# A nanobody against a bacterial DNA ligase

The starting design was a 113-residue nanobody (VHH), modelled with its three CDR loops against a bacterial DNA ligase sequence, possibly a single domain of the enzyme. All structures and binding effects here were computed, and none was measured experimentally.

Target sequence: MEAYGVNMESKEQPLGSRFEGMTFVVTGTLPTLERKEAAALIEQQGGKVSGSVSKKTSMVLAGENAGSKLTKARELGIQVISEKELLDMLI

Starting nanobody: QVQLVESGGGLVQPGRSLRLSCAASGYDFEILVMAWYRQAPGKQRELVASITSSRKTYYADSVKGRFTISRDNGKNTVYLQMNSLKPEDTAVYYCNVIGYKYWGQGTQVTVSS

Predicted complex (target, then binder):
């Protein structure tokens, strides 16, 4: 899936559209999801995952030791969510 | 489209065990976060357990220590081992992919004397 790893969409059909038009940043260590798994959940719902926080960022998914991306999200007023909150949105 | 087929439900006495199976097809199973949910009559569907593609697990407090979720990627199947069943576990059990909005028929589990 070379196309997928360079900001290219999965070749699989999306499972839904819950995050259509939204951009997420994933940072820190999540309780159960690896970064790639969290990205897959977001993208399966039509969302995008970016490596950096900007004013275009819809949400930051933050785990333990989230570092500077969490700080930047707070400075920009970007909503920060936990893994549990992400999963709750997907019920 | 993901197709989900649950099986293994039944009527059992309190304290007994059941093992549920869920066959999933129509998507790349290995990348999916799979989950078991349950819905008792008149109640909202609730998450019971989930398992990531790296096999990390989550359990609702009400089932932790009694239920075990597992997956067999070679068979595109997720399982729920339910031990020490209680009447409160009575429900229709559904498997699903986290975030997928369509559901299978589910499998009925009834725990009663």
């Amino acid at each position: 899936m070379e196309a997928y790893g360079v900001n290219m969409e999965s070749k699989e059909q999306p499972l839904g559209s819950r995050f259509e038009g939204m951009t997420f940043v994933v940072t820190g260590t999540l309780p159960t999801l690896e970064r790639k798994e969290a990205a897959a959940l977001i993208e399966q719902q039509g969302g995008k995952v970016s490596g950096s926080v900007s004013k275009k960022t819809s949400m930051v998914l933050a785990g333990e030791n989230a570092g500077s991306k969490l700080t930047k999200a707070r400075e920009l007023g970007i909503q920060v969510i936990s893994e549990k909150e992400l999963l709750d949105m997907l019920i | 489209q993901v197709q989900l087929v649950e099986s293994g439900g039944g009527l059992v006495q309190p304290g007994r065990s059941l093992r549920l199976s869920c066959a999933a097809s129509g998507y790349d199973f290995e990348i999916l976060v799979m989950a078991w949910y349950r819905q008792a009559p008149g109640k909202q569907r609730e998450l019971v357990a989930s398992i990531t593609s790296s096999r990390k697990t989550y359990y609702a407090d009400s089932v932790k220590g009694r239920f075990t979720i597992s997956r067999d990627n070679g068979k595109n199947t997720v399982y729920l081992q339910m031990n020490s069943l209680k009447p409160e576990d009575t429900a229709v059990y559904y498997c699903n992919v986290i975030g997928y909005k369509y559901w299978g028929q589910g499998t009925q589990v009834t725990v009663s004397s």

Numbering runs sequentially along each chain, without an antibody scheme. In CDR1, binder Y27 lay against target E12 and L15, and binder V33 against target L41. In CDR2, S53 and S54 hydrogen-bonded to target E37, while K56 rested on target T32. In CDR3, I98 met target L41 and L90, G99 made backbone hydrogen bonds to target Q45 and L90, and Y100 leaned on target L15.

## 1. Positions 33, 54 and 98

The first step changed V to T at position 33, S to V at position 54 and I to T at position 98. V33 and I98 had shared target L41, and S54 had bonded to target E37. The predicted call was that binding went down.

No reliable pose emerged. Adding hydroxyls to a hydrophobic patch and removing one beside a carboxylate could both have contributed.

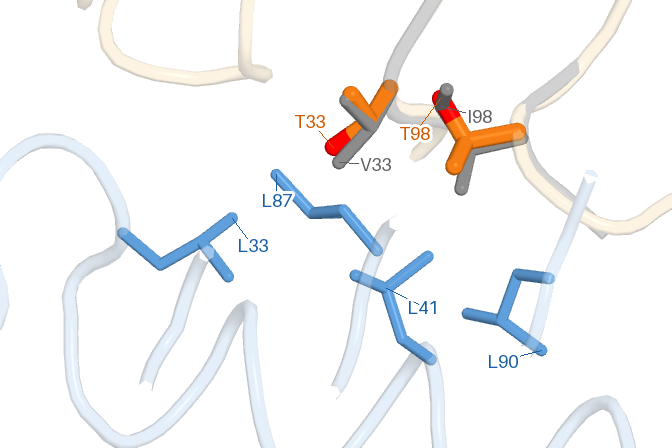
I to T at position 98 and V to T at position 33, overlaid on the earlier pose near target L41, L87 and L90, with old side chains gray, new ones orange and target residues blue. Only one of the repeated predictions is pictured each time, with dashes for its possible hydrogen bonds; only those that persist from model to model count as bonds in the text.

## 2. Position 52

T to S at position 52 altered a CDR2 residue that had only grazed target T32, L33 and E37. The variant behaved as an improved binder in the model and became the running best.

S52 hydrogen-bonded to target E37, and binder Y58 settled against target K84. Losing the methyl group probably freed the hydroxyl to face the carboxylate.

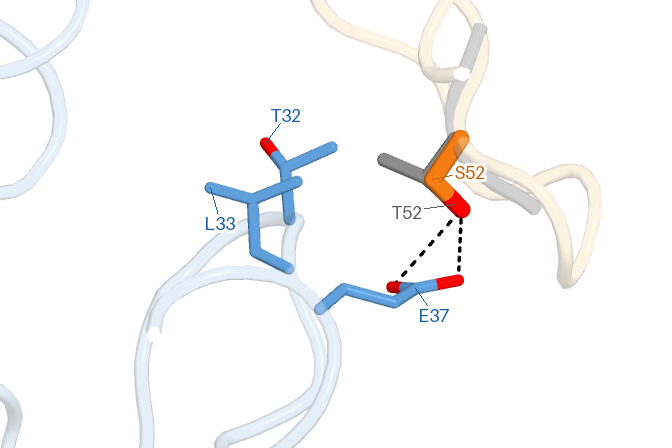
T to S at position 52, beside target T32, L33 and E37.

## 3. Position 56

Consider K to W at position 56, where the lysine had rested on target T32. It was predicted to worsen binding greatly.

The variant could not be placed with confidence. A rigid indole may not fit where a flexible lysine could bend away.

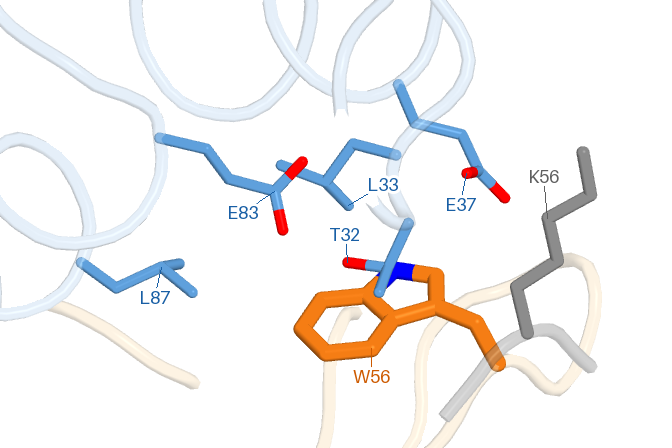
K to W at position 56, with target T32, L33, E37, E83 and L87.

## 4. Positions 52, 56 and 58

This step combined S to M at position 52, K to M at position 56 and Y to F at position 58. The old residues had contacted target E37, T32 and K84, respectively. The computed call was a steep drop in binding.

No dependable pose was found. Methionine could not replace the serine's hydrogen bond to E37, a plausible cost, though none of these changes was tested alone.

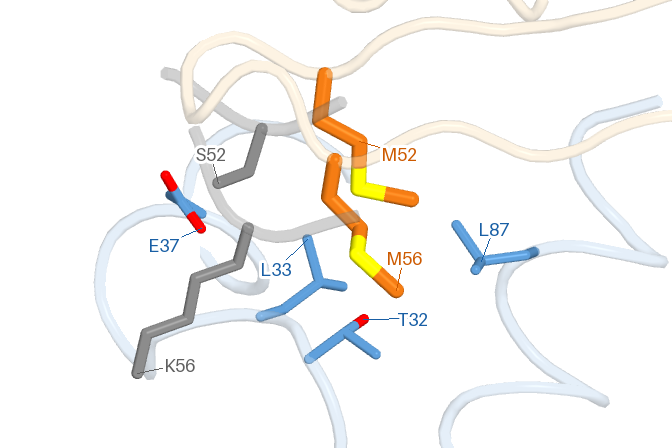
S to M at position 52 and K to M at position 56, near target T32, L33 and E37.

## 5. Position 56

K to G at position 56 removed the side chain lying on target T32. This variant was modelled as a better binder and became the running best.

G56 only brushed T32, so the gain came with less contact. Glycine may have relieved crowding or let CDR2 turn more comfortably.

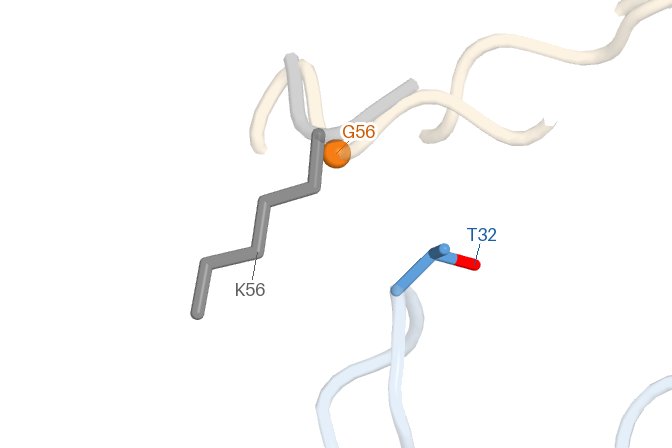
K to G at position 56, next to target T32.

## 6. Position 56

Next came G to L at position 56, where glycine had made slight contact with target T32. Predicted binding worsened sharply.

L56 did press against T32, but the extra contact brought no net benefit. Its branched bulk, or the loss of glycine's flexibility, probably strained the loop.

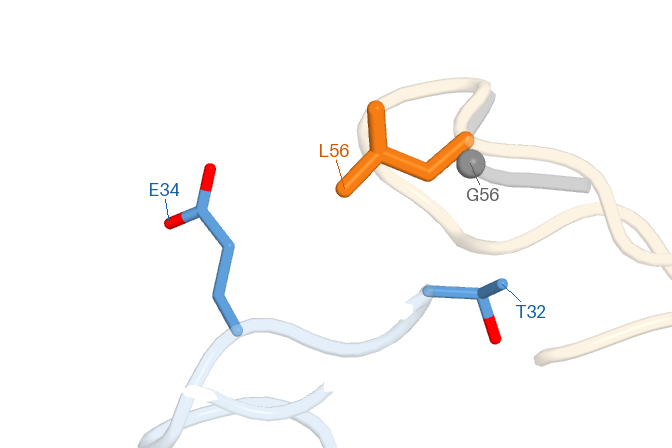
G to L at position 56, with target T32 and E34.

## 7. Positions 27, 31 and 98

The changes were Y to Q at position 27, I to V at position 31 and I to L at position 98. Y27 had lain along target K11, Q13 and L15, I31 had skimmed target S10, and I98 had met target L41, L87 and L90. The model's call put binding far down.

Q27 and V31 held no lasting contact, and L98 kept L41 and L90 but lost L87. Binder Y58 traded target K84 for L87, and binder L47 reached target I91. Leucine's different branching may have suited the patch less well, but its share of the loss is unknown.

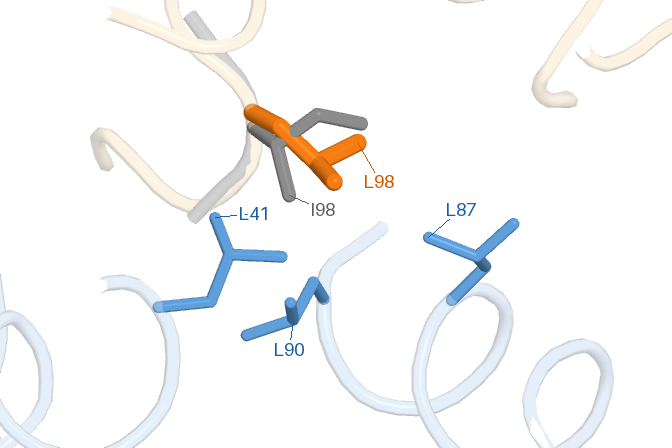
I to L at position 98, among target L41, L87 and L90.

## 8. Positions 27, 55 and 57

This step made Y to E at position 27, R to G at position 55 and T to R at position 57. Besides its packing, Y27 had hydrogen-bonded to the backbone of target Q13. R55 had no stable partner, and T57 had grazed target T32. The variant behaved as an improved binder in prediction, and all three changes were carried forward.

E27 and G55 made no persistent contact, R57 still grazed T32, and binder Y58 gained target L87. These contacts do not clearly explain the improvement, but the tyrosine at 27 was evidently dispensable here.

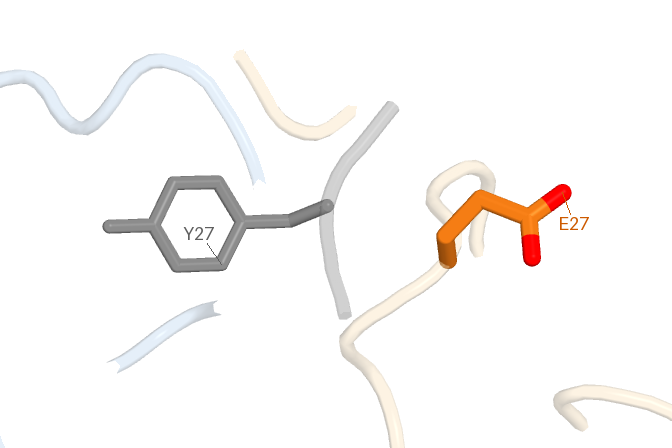
Y to E at position 27, with the old binder overlaid on the new pose and no target residue near enough to draw.

## 9. Position 58

Consider Y to I at position 58, in CDR2, where the ring had spanned target K84 and L87. It was expected to weaken binding severely.

The model gave no trustworthy pose. A shorter, branched side chain probably could not cover both the leucine and the lysine's aliphatic stem.

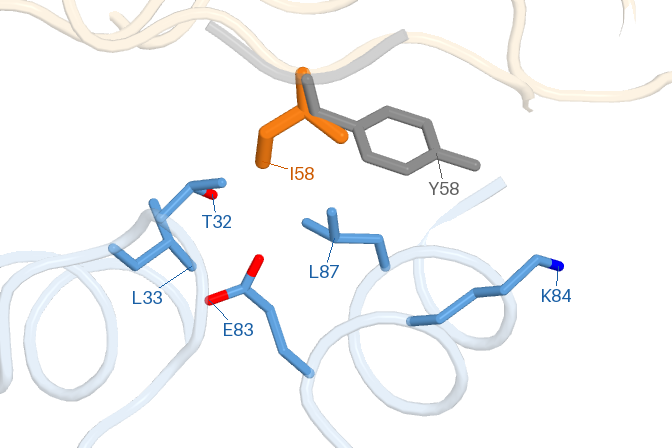
Y to I at position 58, with target residues including K84 and L87.

## 10. Positions 56, 98 and 100

G to T at position 56 came with I to V at position 98 and Y to I at position 100. G56 had brushed target T32, I98 had met the target's leucine patch, and Y100 had leaned on target L15. The predicted call was much weaker binding.

T56 pressed on T32, I100 retained L15, and V98 fell short of L87. Binder V33 lost target L41, the S54 side chain lost its bond to target E37, and binder K101 came against the like-charged target R18. The damage seemed to spread across the interface.

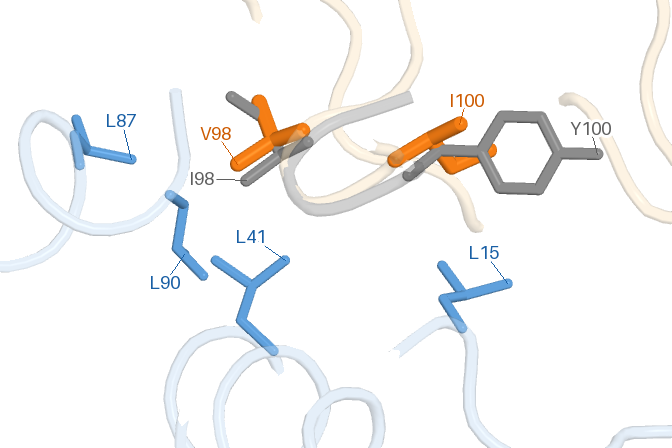
I to V at position 98 and Y to I at position 100, with target L15, L41, L87 and L90.

## 11. Position 100

Y to K at position 100 replaced the CDR3 ring resting on target L15. The model treated this variant as a compromised binder.

K100 only skimmed target L15 and R18, and binder Y58 lost target K84. Lysine probably offered the leucine a poorer surface while bringing positive charge near the arginine.

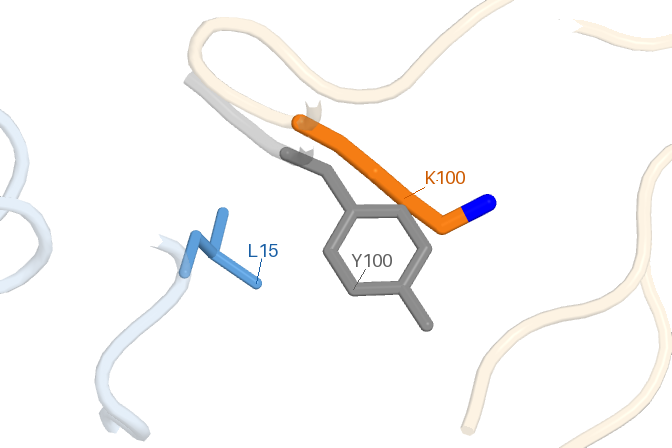
Y to K at position 100, beside target L15.

## 12. Positions 50, 53 and 56

CDR2 received S to W at position 50, S to R at position 53 and G to L at position 56. S50 had grazed target L87, S53 had bonded to target E37, and G56 had brushed target T32. Together the changes worsened predicted binding greatly.

No convincing pose remained. Leucine at 56 had already been costly alone, so this says little about the other two changes.

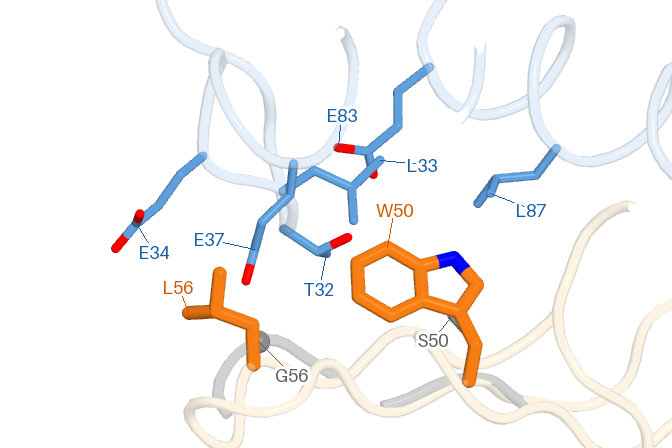
G to L at position 56 and S to W at position 50, overlaid on the earlier pose near target T32, E37 and L87.

## 13. Positions 58, 99 and 101

This step joined Y to W at position 58, G to L at position 99 and K to V at position 101. Y58 had covered target K84 and L87, the G99 backbone had bonded to target Q45, and K101 had skimmed target L15 and R18. The computed call had binding falling heavily.

Placement was uncertain. Added bulk at 58 or 99 may have prevented a close approach.

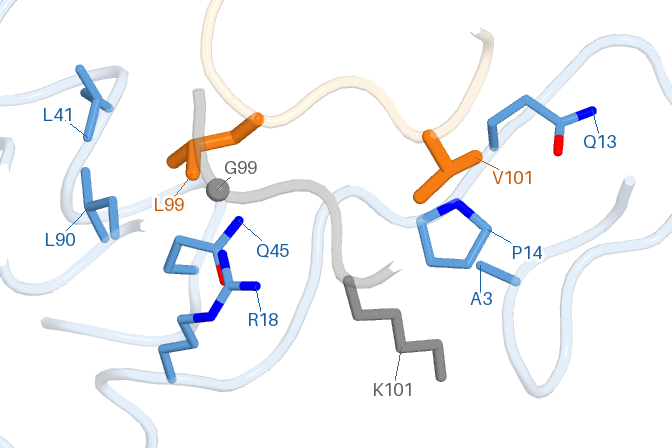
G to L at position 99 and K to V at position 101, near target R18, L41, Q45 and L90.

## 14. Position 57

R to H at position 57 changed a residue in marginal contact with target T32. The variant behaved as a much poorer binder in the model.

H57 touched T32 just as lightly, so the contacts leave the loss unexplained.

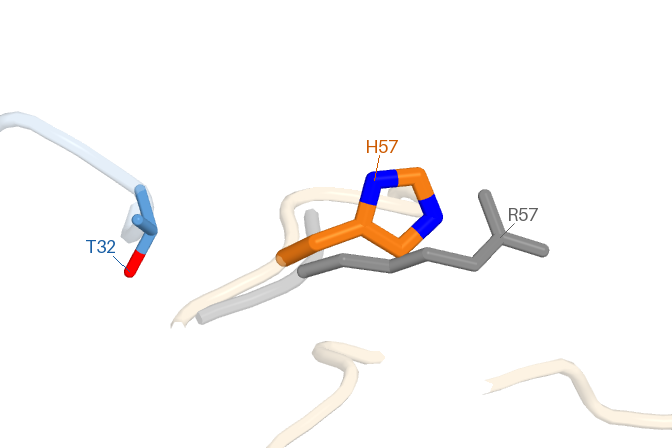
R to H at position 57, next to target T32.

## 15. Position 101

Consider K to P at position 101, where lysine had lightly touched target L15 and R18. It left predicted binding about the same, and the running best was unchanged.

P101 made the same faint contacts, suggesting that the lysine contributed little. Binder Y58 lost target K84 without evident cost.

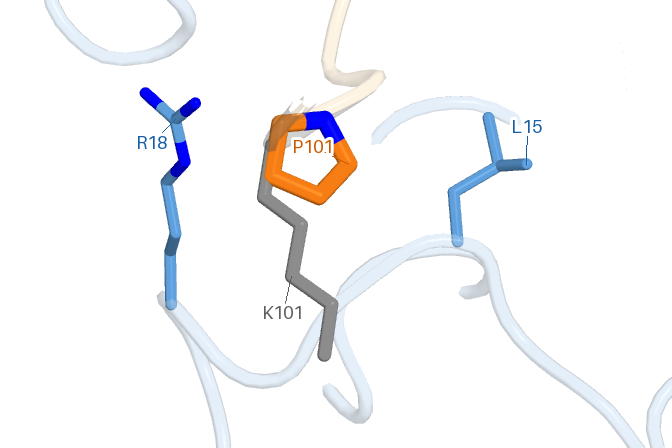
K to P at position 101, with target L15 and R18.

## 16. Positions 28, 33 and 52

The changes were D to E at position 28, V to Q at position 33 and S to V at position 52. D28 had rested on target M8 and E9, V33 on target L33 and L41, and S52 had bonded to target E37. The predicted call was a large fall in binding.

The nanobody shifted. E28 had no regular partner, Q33 kept only L41, and V52 lay against L33 and E37. Offering the carboxylate a nonpolar group instead of a hydroxyl was one likely cost.

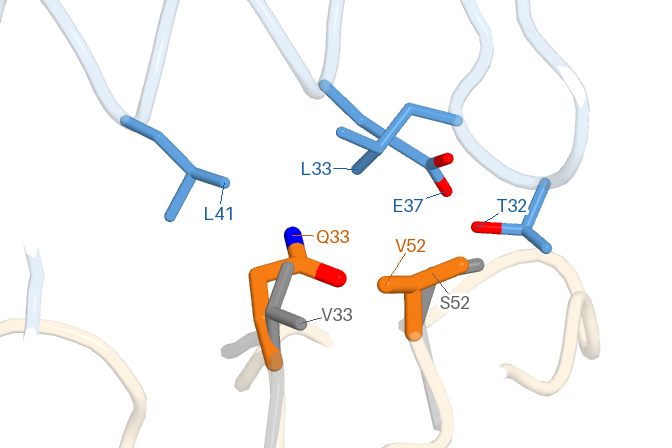
S to V at position 52 and V to Q at position 33, with target T32, L33, E37 and L41.

## 17. Positions 56, 100 and 101

This step made G to E at position 56, Y to L at position 100 and K to R at position 101. G56 had brushed target T32, Y100 had leaned on target L15, and K101 had skimmed target L15 and R18. The variant was modelled as a badly compromised binder.

Its pose was unresolved. A side chain at 56 was again a suspect, though not an isolated one.

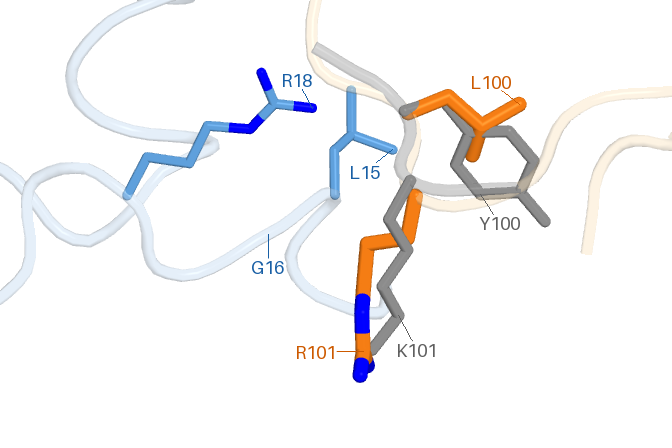
K to R at position 101 and Y to L at position 100, overlaid on the earlier pose near target L15, G16 and R18.

## 18. Positions 54, 56 and 98

Consider S to G at position 54, G to F at position 56 and I to V at position 98. S54 had touched target E34 and bonded to E37, G56 had grazed target T32, and I98 had reached target L41, L87 and L90. The combination was predicted to worsen binding greatly.

The pose moved, with F56 against T32 and V98 missing L87. G54 hardly reached E37, and binder S52 lost its bond there too, suggesting that the serines worked as a unit.

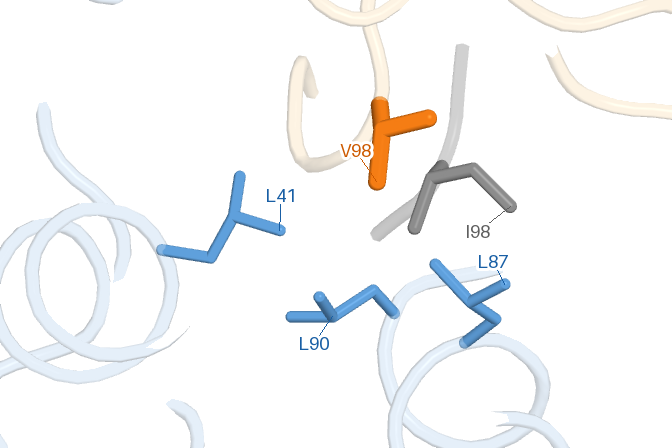
I to V at position 98, among target L41, L87 and L90.

## 19. Positions 32, 97 and 101

L to N at position 32 accompanied V to Y at position 97 and K to P at position 101. L32 had lain against target M8, V97 had grazed target L15, and K101 had skimmed target L15 and R18. The model's call was that binding went up, and the variant became the running best.

N32 hydrogen-bonded to target Q44, Y97 had no consistent contact, and P101 brushed L15. Since proline alone had been neutral, the new amide pairing is a plausible cause, though Y97 may have contributed indirectly.

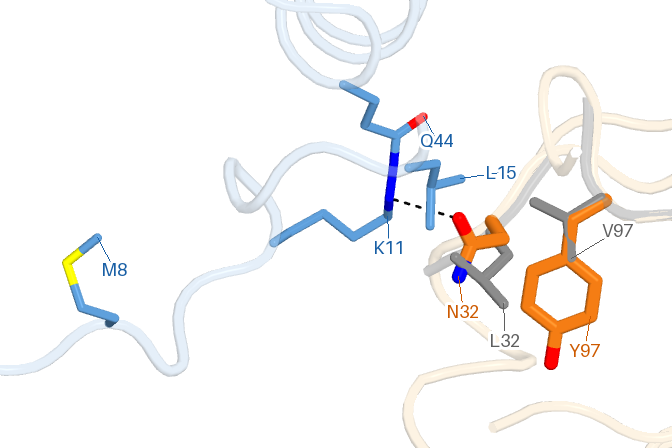
L to N at position 32 and V to Y at position 97, with target M8, K11, L15 and Q44.

## The resulting design

The overall best came from step 19 and was predicted to bind far better than the start, with a confidently modelled interface. It carried E27, N32, S52, G55, G56, R57, Y97 and P101.

Final nanobody: QVQLVESGGGLVQPGRSLRLSCAASGEDFEINVMAWYRQAPGKQRELVASISSSGGRYYADSVKGRFTISRDNGKNTVYLQMNSLKPEDTAVYYCNYIGYPYWGQGTQVTVSS

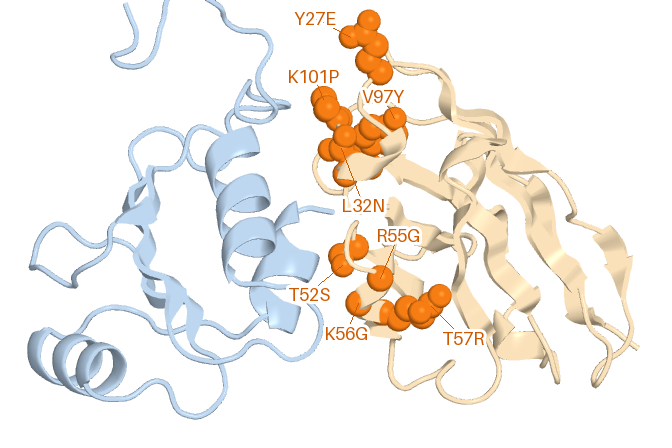
The whole final complex, with the target pale blue, the binder pale orange and side chains that differ from the start as orange spheres.

## What this target wants

The predictions favored small hydroxyl side chains at binder positions 52, 53 and 54, gathered around target E37. They also favored hydrophobic cover for the target's helical leucines: V33 on L41, I98 across L41, L87 and L90, and the Y58 ring over K84 and L87. Framework residues extended that cover, with L47 on target L87, and Y37 and R45 against target I91. Binder N32 and the G99 backbone supplied hydrogen bonds to target Q44 and Q45.

Glycine was preferred at binder position 56, and arginine over histidine at 57. The clearest things to avoid, by prediction, were bulk at 56, isoleucine at 58 and lysine at 100. Combinations that removed a CDR2 serine or replaced I98 also fared poorly, although those changes were never tested singly.